The target was DNA-directed RNA polymerase subunit Rpo5: MKVIASIDILRHELVPRFRILTEEEKKQVLERFNTTEKKLPRILADDPAVKVLKAKHGDLLEINRNSRIAGESVYYRIVV

The starting binder was an antibody Fv: VH: EVQLVQSGAEVKKPGASVKVSCKASGFTSGLGITHWVRQRPGQGLEWIGWISPVFGETMFDPKFQGKARITVDASISTAYLELSRLRSDDTAVYYCSRESLRYWGQGTLVTVSS VL: AVVMTQTPLSLPVTLGQPASISCKSSQSLQYSEDLTLLNWFQQRPGQSPKRLIYLVSNRDSGVPDRFSGSGSGTDFTLKISRVEAEDLGVYYCWQNDTKRLTFGQGTKLEIK

This is the structural model for those sequences.
């Protein structure tokens, strides 16, 4: 019997929120990290999240997680 | 060429507020991220926060949450840092910075004394 | 929150000799296979800070090649191969992970 399954249900509000960034937002993320999109973490085009968002190659995704313990965390992935 | 020019030194009493300006010129975008950093006498650098006009958001070190406010007037390419409820240990040089901390203003001395 | 710890806090040097400054982070600064978010800044006496090295090992424009950065994960090093008088000042490491930035305490490079 898994206690984990009931805890996962109670934490559904913490499921990551995905968003496709605009080109201006993408440029600011690259500026913040002082990098190019080649060096950003990647996500494959056939990933379920990419398909749901209808994101395209070269789109930068913002992934927002909200944890009651750790608080809000945000990270980025480039669709390849 | 690229320049960040800050407002002049301020002398304040405890409990007052101060607003420091940072005018940007020569940058290709007027919507760049501006950071604020302070340096208390004889101490290291402390990051206060940043503002992104593009994301429409600000972020602060928890130490400054509720004490600092950062705004931008894009029409004059100027960012502002406002500090409220000043204390003597807020005496410091306050810097603005842009482009992932590549370019820095000259600093603004804020002195808080009774 | 990510804590950045520099050692030493004061580094007496002799001109012409090498110098080495350590920066350790409480968490890995690796953001991707190719991206580690660790930077170094120099502040000469009486001046605004200046970006020195970005993304572990890349020298900013105009930075002499006697400066080099290295490291990975949580352990990073700034080296000066031959200290010159203009190198005196305070050196800070920085991280810029998701949205927050944190600084090391600074290492003051000064003449013995």
């Amino acid at each position: 019997m898994k206690v984990i399954a009931s805890i996962d249900i109670l934490r559904h509000e913490l499921v990551p929120r995905f968003r496709i960034l605009t080109e201006e937002e993408k440029k600011q993320v690259l500026e913040r990290f002082n990098t190019t999109e080649k060096k950003l973490p990647r996500i494959l085009a056939d990933d379920p999240a990419v398909k749901v968002l209808k994101a395209k190659h070269g789109d930068l995704l913002e992934i927002n997680r909200n944890s009651r313990i750790a608080g809000e965390s945000v990270y980025y992935r480039i669709v390849v | 060429e690229v320049q960040l020019v800050q407002s002049g030194a301020e002398v304040k009493k405890p409990g007052a507020s101060v607003k420091v300006s940072c005018k940007a010129s020569g940058f290709t975008s007027g919507l760049g991220i501006t950071h604020w950093v302070r340096q208390r006498p004889g101490q290291g650098l402390e990051w206060i926060g940043w503002i992104s006009p593009v994301f429409g958001e600000t972020m602060f070190d928890p130490k400054f949450q509720g004490k600092a406010r950062i705004t931008v007037d894009a029409s004059i390419s100027t960012a502002y840092l406002e500090l409220s409820r000043l204390r003597s240990d807020d005496t410091a040089v306050y810097y603005c910075s842009r482009e992932s901390l590549r370019y820095w203003g000259q600093g603004t001395l804020v002195t808080v004394s009774s | 929150a990510v804590v950045m710890t520099q050692t030493p806090l004061s580094l007496p040097v002799t001109l012409g000799q090498p110098a080495s400054i350590s920066c350790k982070s409480s968490q890995s600064l690796q953001y991707s296979e190719d991206l580690t978010l660790l930077n170094w800044f120099q502040q000469r006496p009486g001046q605004s800070p200046k970006r020195l090295i970005y993304l572990v090992s890349n020298r900013d424009s105009g930075v002499p090649d006697r400066f080099s950065g290295s490291g990975s994960g949580t352990d990073f090093t700034l080296k000066i191969s031959r200290v010159e008088a203009e190198d005196l000042g305070v050196y800070y490491c920085w991280q810029n992970d998701t949205k927050r930035l944190t600084f090391g305490q600074g290492t003051k490079l000064e003449i013995k």

The site comprised a helix spanning Glu24 to Phe33, the stretch from Asn34 to Pro41, and a strand carrying Tyr75 and Tyr76. Heavy and light chain residues are prefixed H: and L: and numbered sequentially along each chain; target residues have no prefix. All structures and outcomes were computed, not measured. Each step was compared with the reference, the best design up to that point.

With H:Ser52His/L:Tyr54Met in place, the binder was predicted to underperform the starting design by a wide margin. H:Ser52 in CDR-H2 had hydrogen-bonded to Gln28, and the framework residue L:Tyr54 had rested against Asn34. The variant could not be placed reliably, and neither mutation could be singled out.

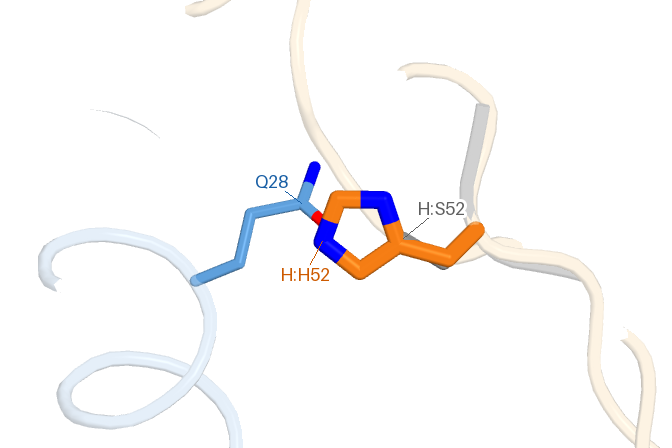
H:Ser52His is overlaid on the earlier pose near Gln28, with the old side chain gray, the new one orange and target residues blue. Here and below, any dashes link polar atoms that lie close in one sampled model; the text goes by what most predictions agree on, which may be fewer bonds.

When H:Ile33Glu/L:Tyr54Ser was modeled, the complex was stabilized, and this variant became the reference. In CDR-H1, H:Glu33 kept the isoleucine's contact with Gln28 and replaced packing against Arg32 with a salt bridge. L:Ser54 hydrogen-bonded to Asn34. These polar pairings may together have outweighed the loss of hydrogen bonds elsewhere to Gln28 and Arg32.

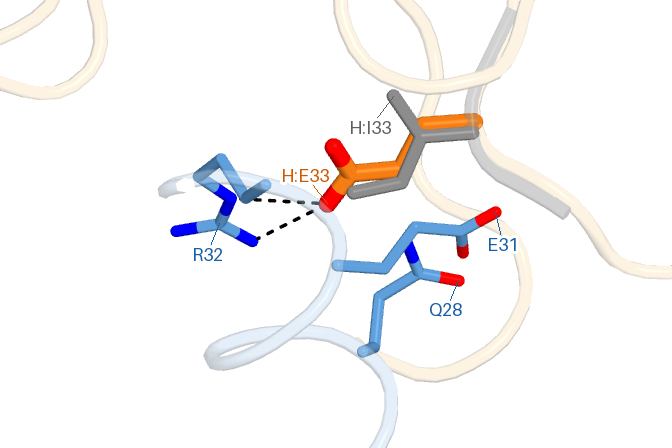
H:Ile33Glu is shown with Gln28, Glu31 and Arg32.

With H:Ser100Leu/L:Leu37Ile applied, predicted binding was sharply reduced, and no dependable pose emerged. H:Ser100 in CDR-H3 had lain against Arg32 and hydrogen-bonded to its backbone, while L:Leu37 in CDR-L1 had contacted Phe33. Added bulk at the first position or altered branching at the second may have spoiled the fit.

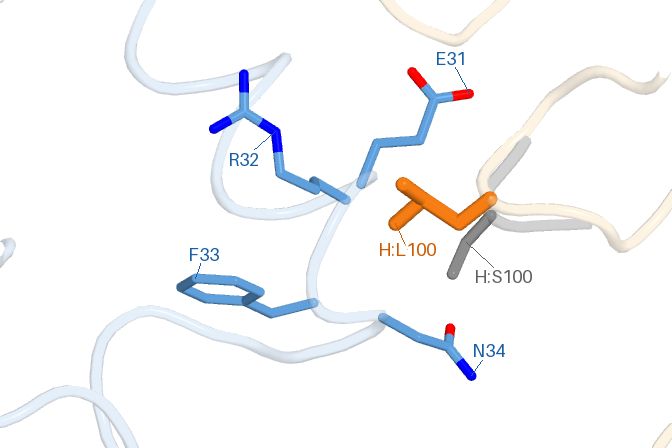
H:Ser100Leu is overlaid on the earlier pose beside Glu31, Arg32, Phe33 and Asn34.

With H:Gly32Ser/L:Ser54Asn in place, computed binding stayed level, and the reference was kept. H:Gly32 had only grazed Gln28, whereas the serine hydrogen-bonded to Glu31. L:Asn54 preserved the bond to Asn34, suggesting that either small polar residue could serve there.

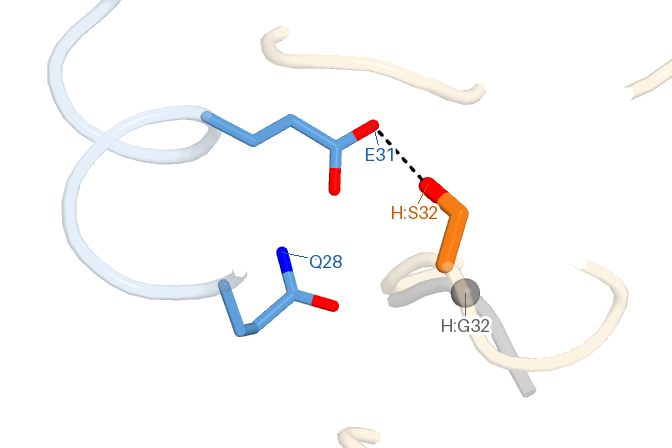
H:Gly32Ser is shown with Gln28 and Glu31.

Versus the reference, L:Gln30Val was predicted to bind about equally well and was not retained. Neither side chain at this CDR-L1 position made lasting contact with the target.

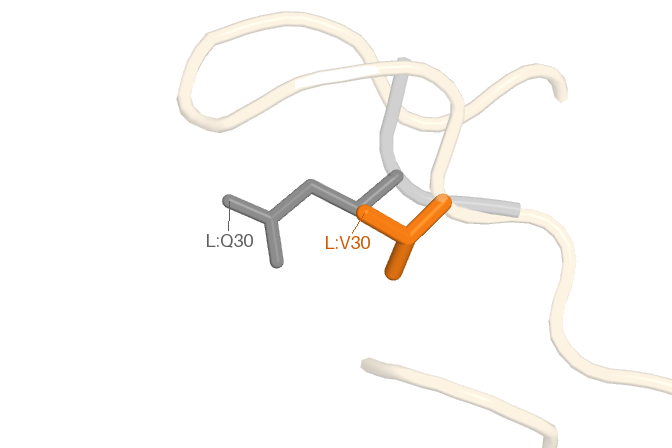
L:Gln30Val is shown with no target residue close enough to draw.

The next step, H:Glu99Met/L:Asn96Asp, lowered the predicted affinity. In CDR-H3, methionine kept the contact with Glu31 while removing a like-charge pairing. In CDR-L3, L:Asp96 formed a salt bridge with Arg32, which the asparagine had scarcely reached. Both changes looked favorable, so the contacts did not explain the decline.

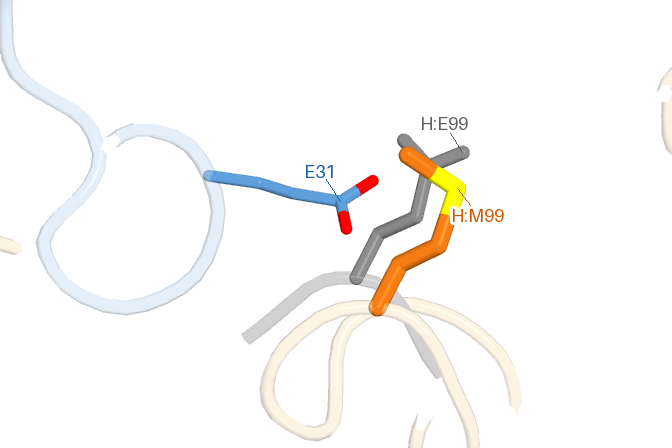
H:Glu99Met is shown with Glu31.

With H:Phe55Gln/L:Ser32Asp in place, the modeled binder fell far short of the reference and had no reliable pose. H:Phe55 in CDR-H2 had packed against Leu21, Glu25, Gln28 and Val29, a partly hydrophobic patch that a polar amide would probably cover poorly. L:Ser32 in CDR-L1 had touched Pro41 and hydrogen-bonded to the Lys39 backbone, so either mutation could have contributed.

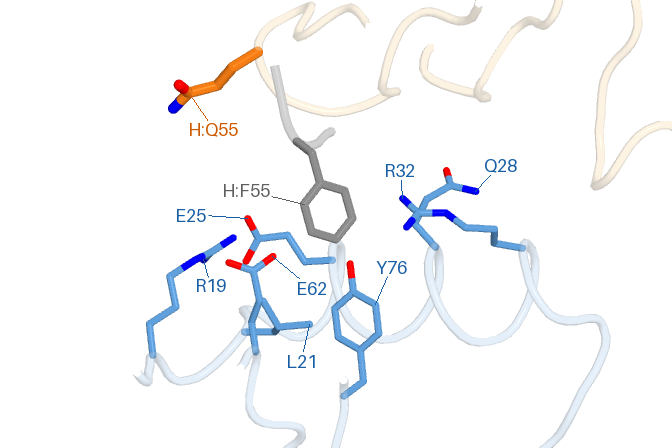
H:Phe55Gln is overlaid on the earlier pose among target residues including Leu21, Glu25 and Gln28.

When H:Gly30Thr/L:Asp97Leu was modeled, the complex was stabilized, and both mutations were carried forward. Neither position, in CDR-H1 and CDR-L3 respectively, steadily touched the target before or after. Elsewhere, H:Glu33 gained a backbone hydrogen bond to Gln28 and L:Leu35 reached Leu40, while L:Ser32 and L:Asp34 lost contacts with Lys39. The benefit was probably indirect, perhaps through loop shape.

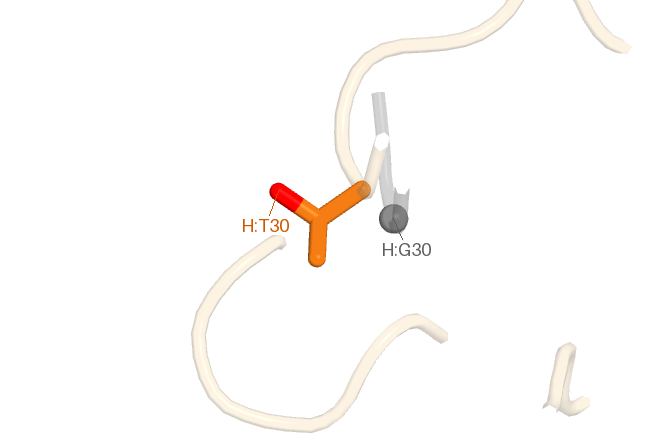
H:Gly30Thr is shown with no target residue within drawing range.

With H:Ser100Glu/L:Ser32Leu applied, binding was expected to be greatly reduced. The serines had sat against Arg32 and Pro41 respectively, and the variant gave no trustworthy pose. Both replacements were larger, and the glutamate also put negative charge near Glu31, making crowding or repulsion plausible.

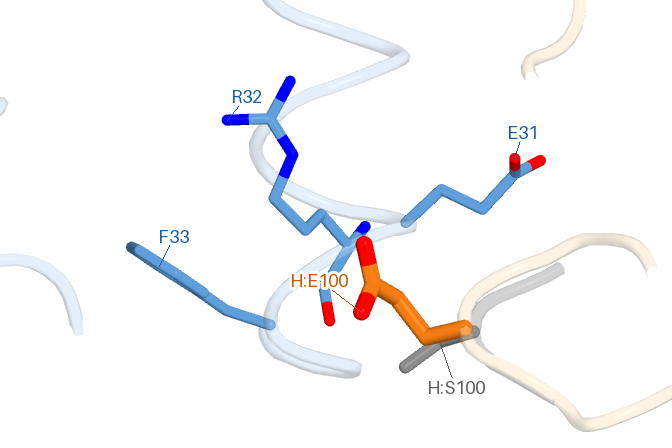
H:Ser100Glu is overlaid on the earlier pose beside Glu31, Arg32 and Phe33.

With H:Phe55Glu/L:Tyr31His in place, predicted binding fell. H:Glu55 gave up packing on Leu21, Glu25 and Val29 for a salt bridge with Arg19, at the price of a like charge near Glu25. In CDR-L1, L:His31 kept the tyrosine's contacts with Phe33, Pro41 and Tyr75 and its hydrogen bond to the Tyr76 backbone. The lost phenylalanine therefore seemed the likelier cause.

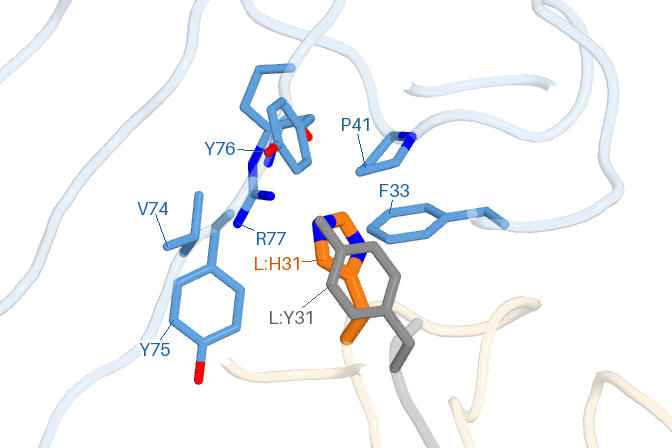
L:Tyr31His is shown with target residues including Phe33, Pro41, Tyr75 and Tyr76.

Versus the reference, L:Leu55Gly was predicted to bind better and was adopted. This CDR-L2 leucine had only brushed Phe33, Asn34 and Thr35, and glycine made no lasting contact. L:Ser32 and L:Asp34 regained their contacts with Lys39, while L:Leu35 lost those with Lys39 and Leu40. Removing the side chain may have let the neighboring CDR-L1 settle differently.

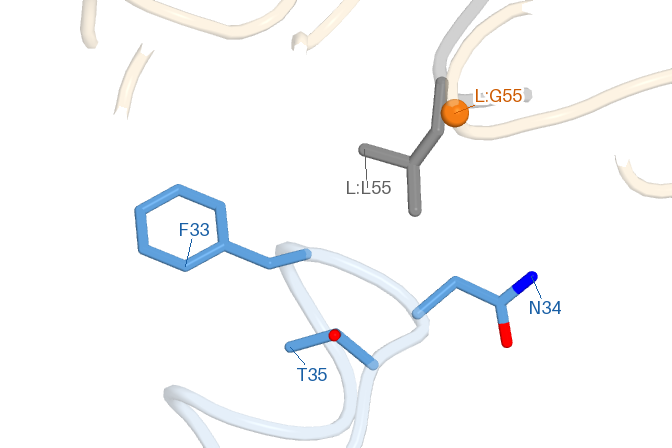
L:Leu55Gly is shown with Phe33, Asn34 and Thr35.

For L:Asp34Lys, the computed affinity was greatly lowered, and the pose became uncertain. The CDR-L1 aspartate had lain against Lys39, with Lys38 and Arg42 nearby. Reversing its charge probably introduced repulsion from this basic patch.

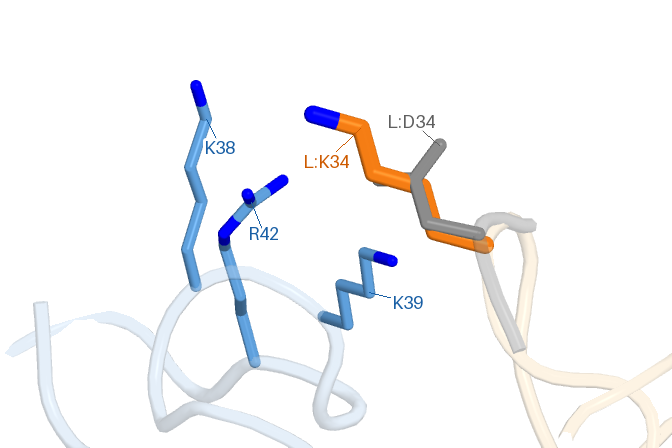
L:Asp34Lys is overlaid on the earlier pose near Lys38, Lys39 and Arg42.

With H:Glu99Thr/L:Lys99Glu in place, the binder appeared in the model to match the reference, which was kept. H:Thr99 still contacted Glu31, without the like charge. In CDR-L3, L:Glu99 just reached Val74, where the lysine had made no steady contact. Relieving the apparent repulsion at Glu31 again brought no net gain in a paired change.

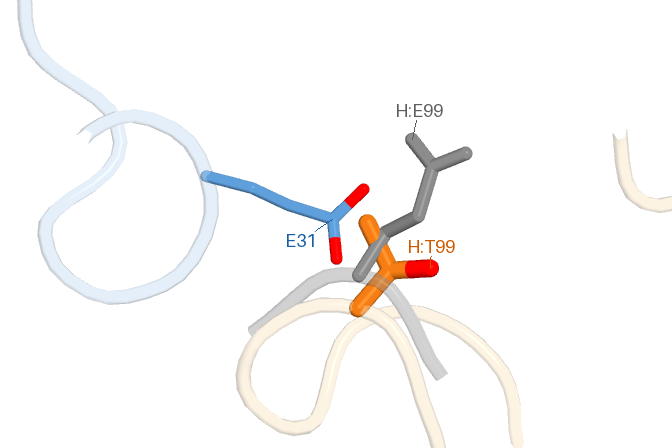
H:Glu99Thr is shown with Glu31.

When H:Phe55Asn/L:Asn58Ile was modeled, the complex was strongly destabilized. H:Asn55 retained none of the ring's contacts, and the adjacent H:Val54 lost its packing on Glu24, Glu25 and Gln28. Position L:58 in CDR-L2 only skimmed Lys39 with either side chain, which pointed to the heavy chain mutation.

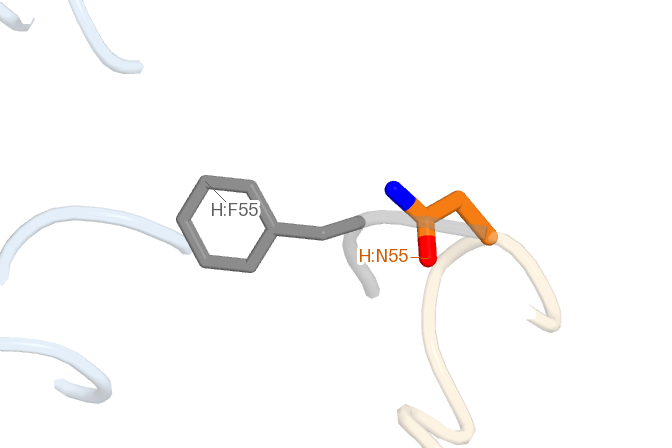
H:Phe55Asn is shown with the old binder overlaid on the new pose and no target residue close enough to draw.

With H:Phe55Gly applied alone, predicted binding was severely reduced. The contacts with Leu21, Glu25 and Val29 vanished, and H:Val54 left Glu24 and Gln28. This step isolated the phenylalanine's contribution and suggested that its ring anchored CDR-H2 on the helix.

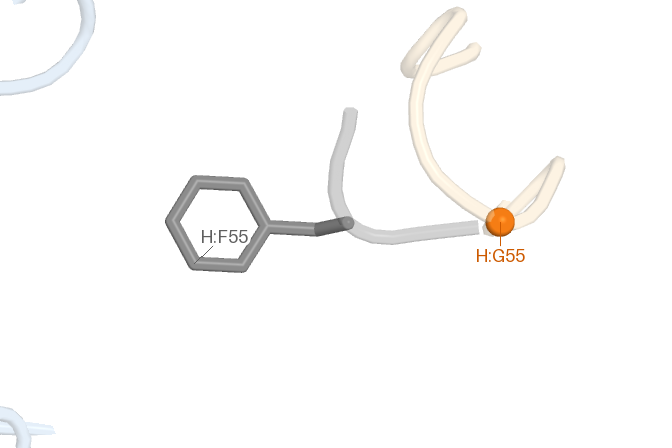
H:Phe55Gly is shown with the old binder overlaid on the new pose and no target residue within drawing range.

With H:Ser100Gly in place, computed binding stayed level, and the reference was unchanged. Glycine lost the hydrogen bond to the Arg32 backbone and only grazed Glu31 and Arg32, while L:Leu35 picked up Lys39 and L:Arg51 reached Asn34. The bond thus seemed dispensable, and small size may have mattered more, given the leucine and glutamate variants.

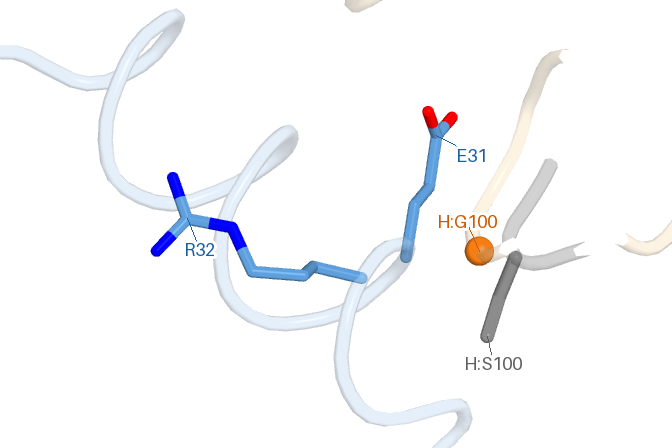
H:Ser100Gly is shown with Glu31 and Arg32.

The best design overall carried H:Gly30Thr/H:Ile33Glu/L:Tyr54Ser/L:Leu55Gly/L:Asp97Leu. It was predicted to bind far better than the starting design, with moderate confidence in the modeled interface.

Its sequence was: VH: EVQLVQSGAEVKKPGASVKVSCKASGFTSTLGETHWVRQRPGQGLEWIGWISPVFGETMFDPKFQGKARITVDASISTAYLELSRLRSDDTAVYYCSRESLRYWGQGTLVTVSS VL: AVVMTQTPLSLPVTLGQPASISCKSSQSLQYSEDLTLLNWFQQRPGQSPKRLISGVSNRDSGVPDRFSGSGSGTDFTLKISRVEAEDLGVYYCWQNLTKRLTFGQGTKLEIK

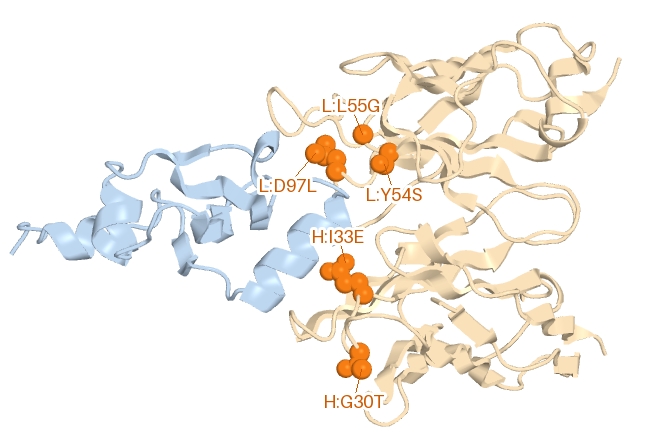
The final complex is shown with the target pale blue, the binder pale orange and side chains that differ from the start as orange spheres.

The predictions favored a large hydrophobic ring at H:55 over Leu21, Glu25 and Val29, with H:Val54 beside it on the helix. On the light chain, they favored aspartate over lysine at L:34 near Lys39, and glycine over leucine at L:55. The aromatic L:Tyr31 against Phe33, Pro41 and Tyr75, and L:Leu37 against Phe33, also carried the interface, although neither was varied alone.

Paired changes supported glutamate at H:33, whose salt bridge to Arg32 did not persist in the final model, and a small polar residue at L:54 facing Asn34. They also suggested keeping H:100 small and retaining serine at L:32. The predictions argued against polar residues or glycine at H:55, positive charge facing the Lys39 patch, and assuming that an added salt bridge or hydrogen bond would by itself improve binding.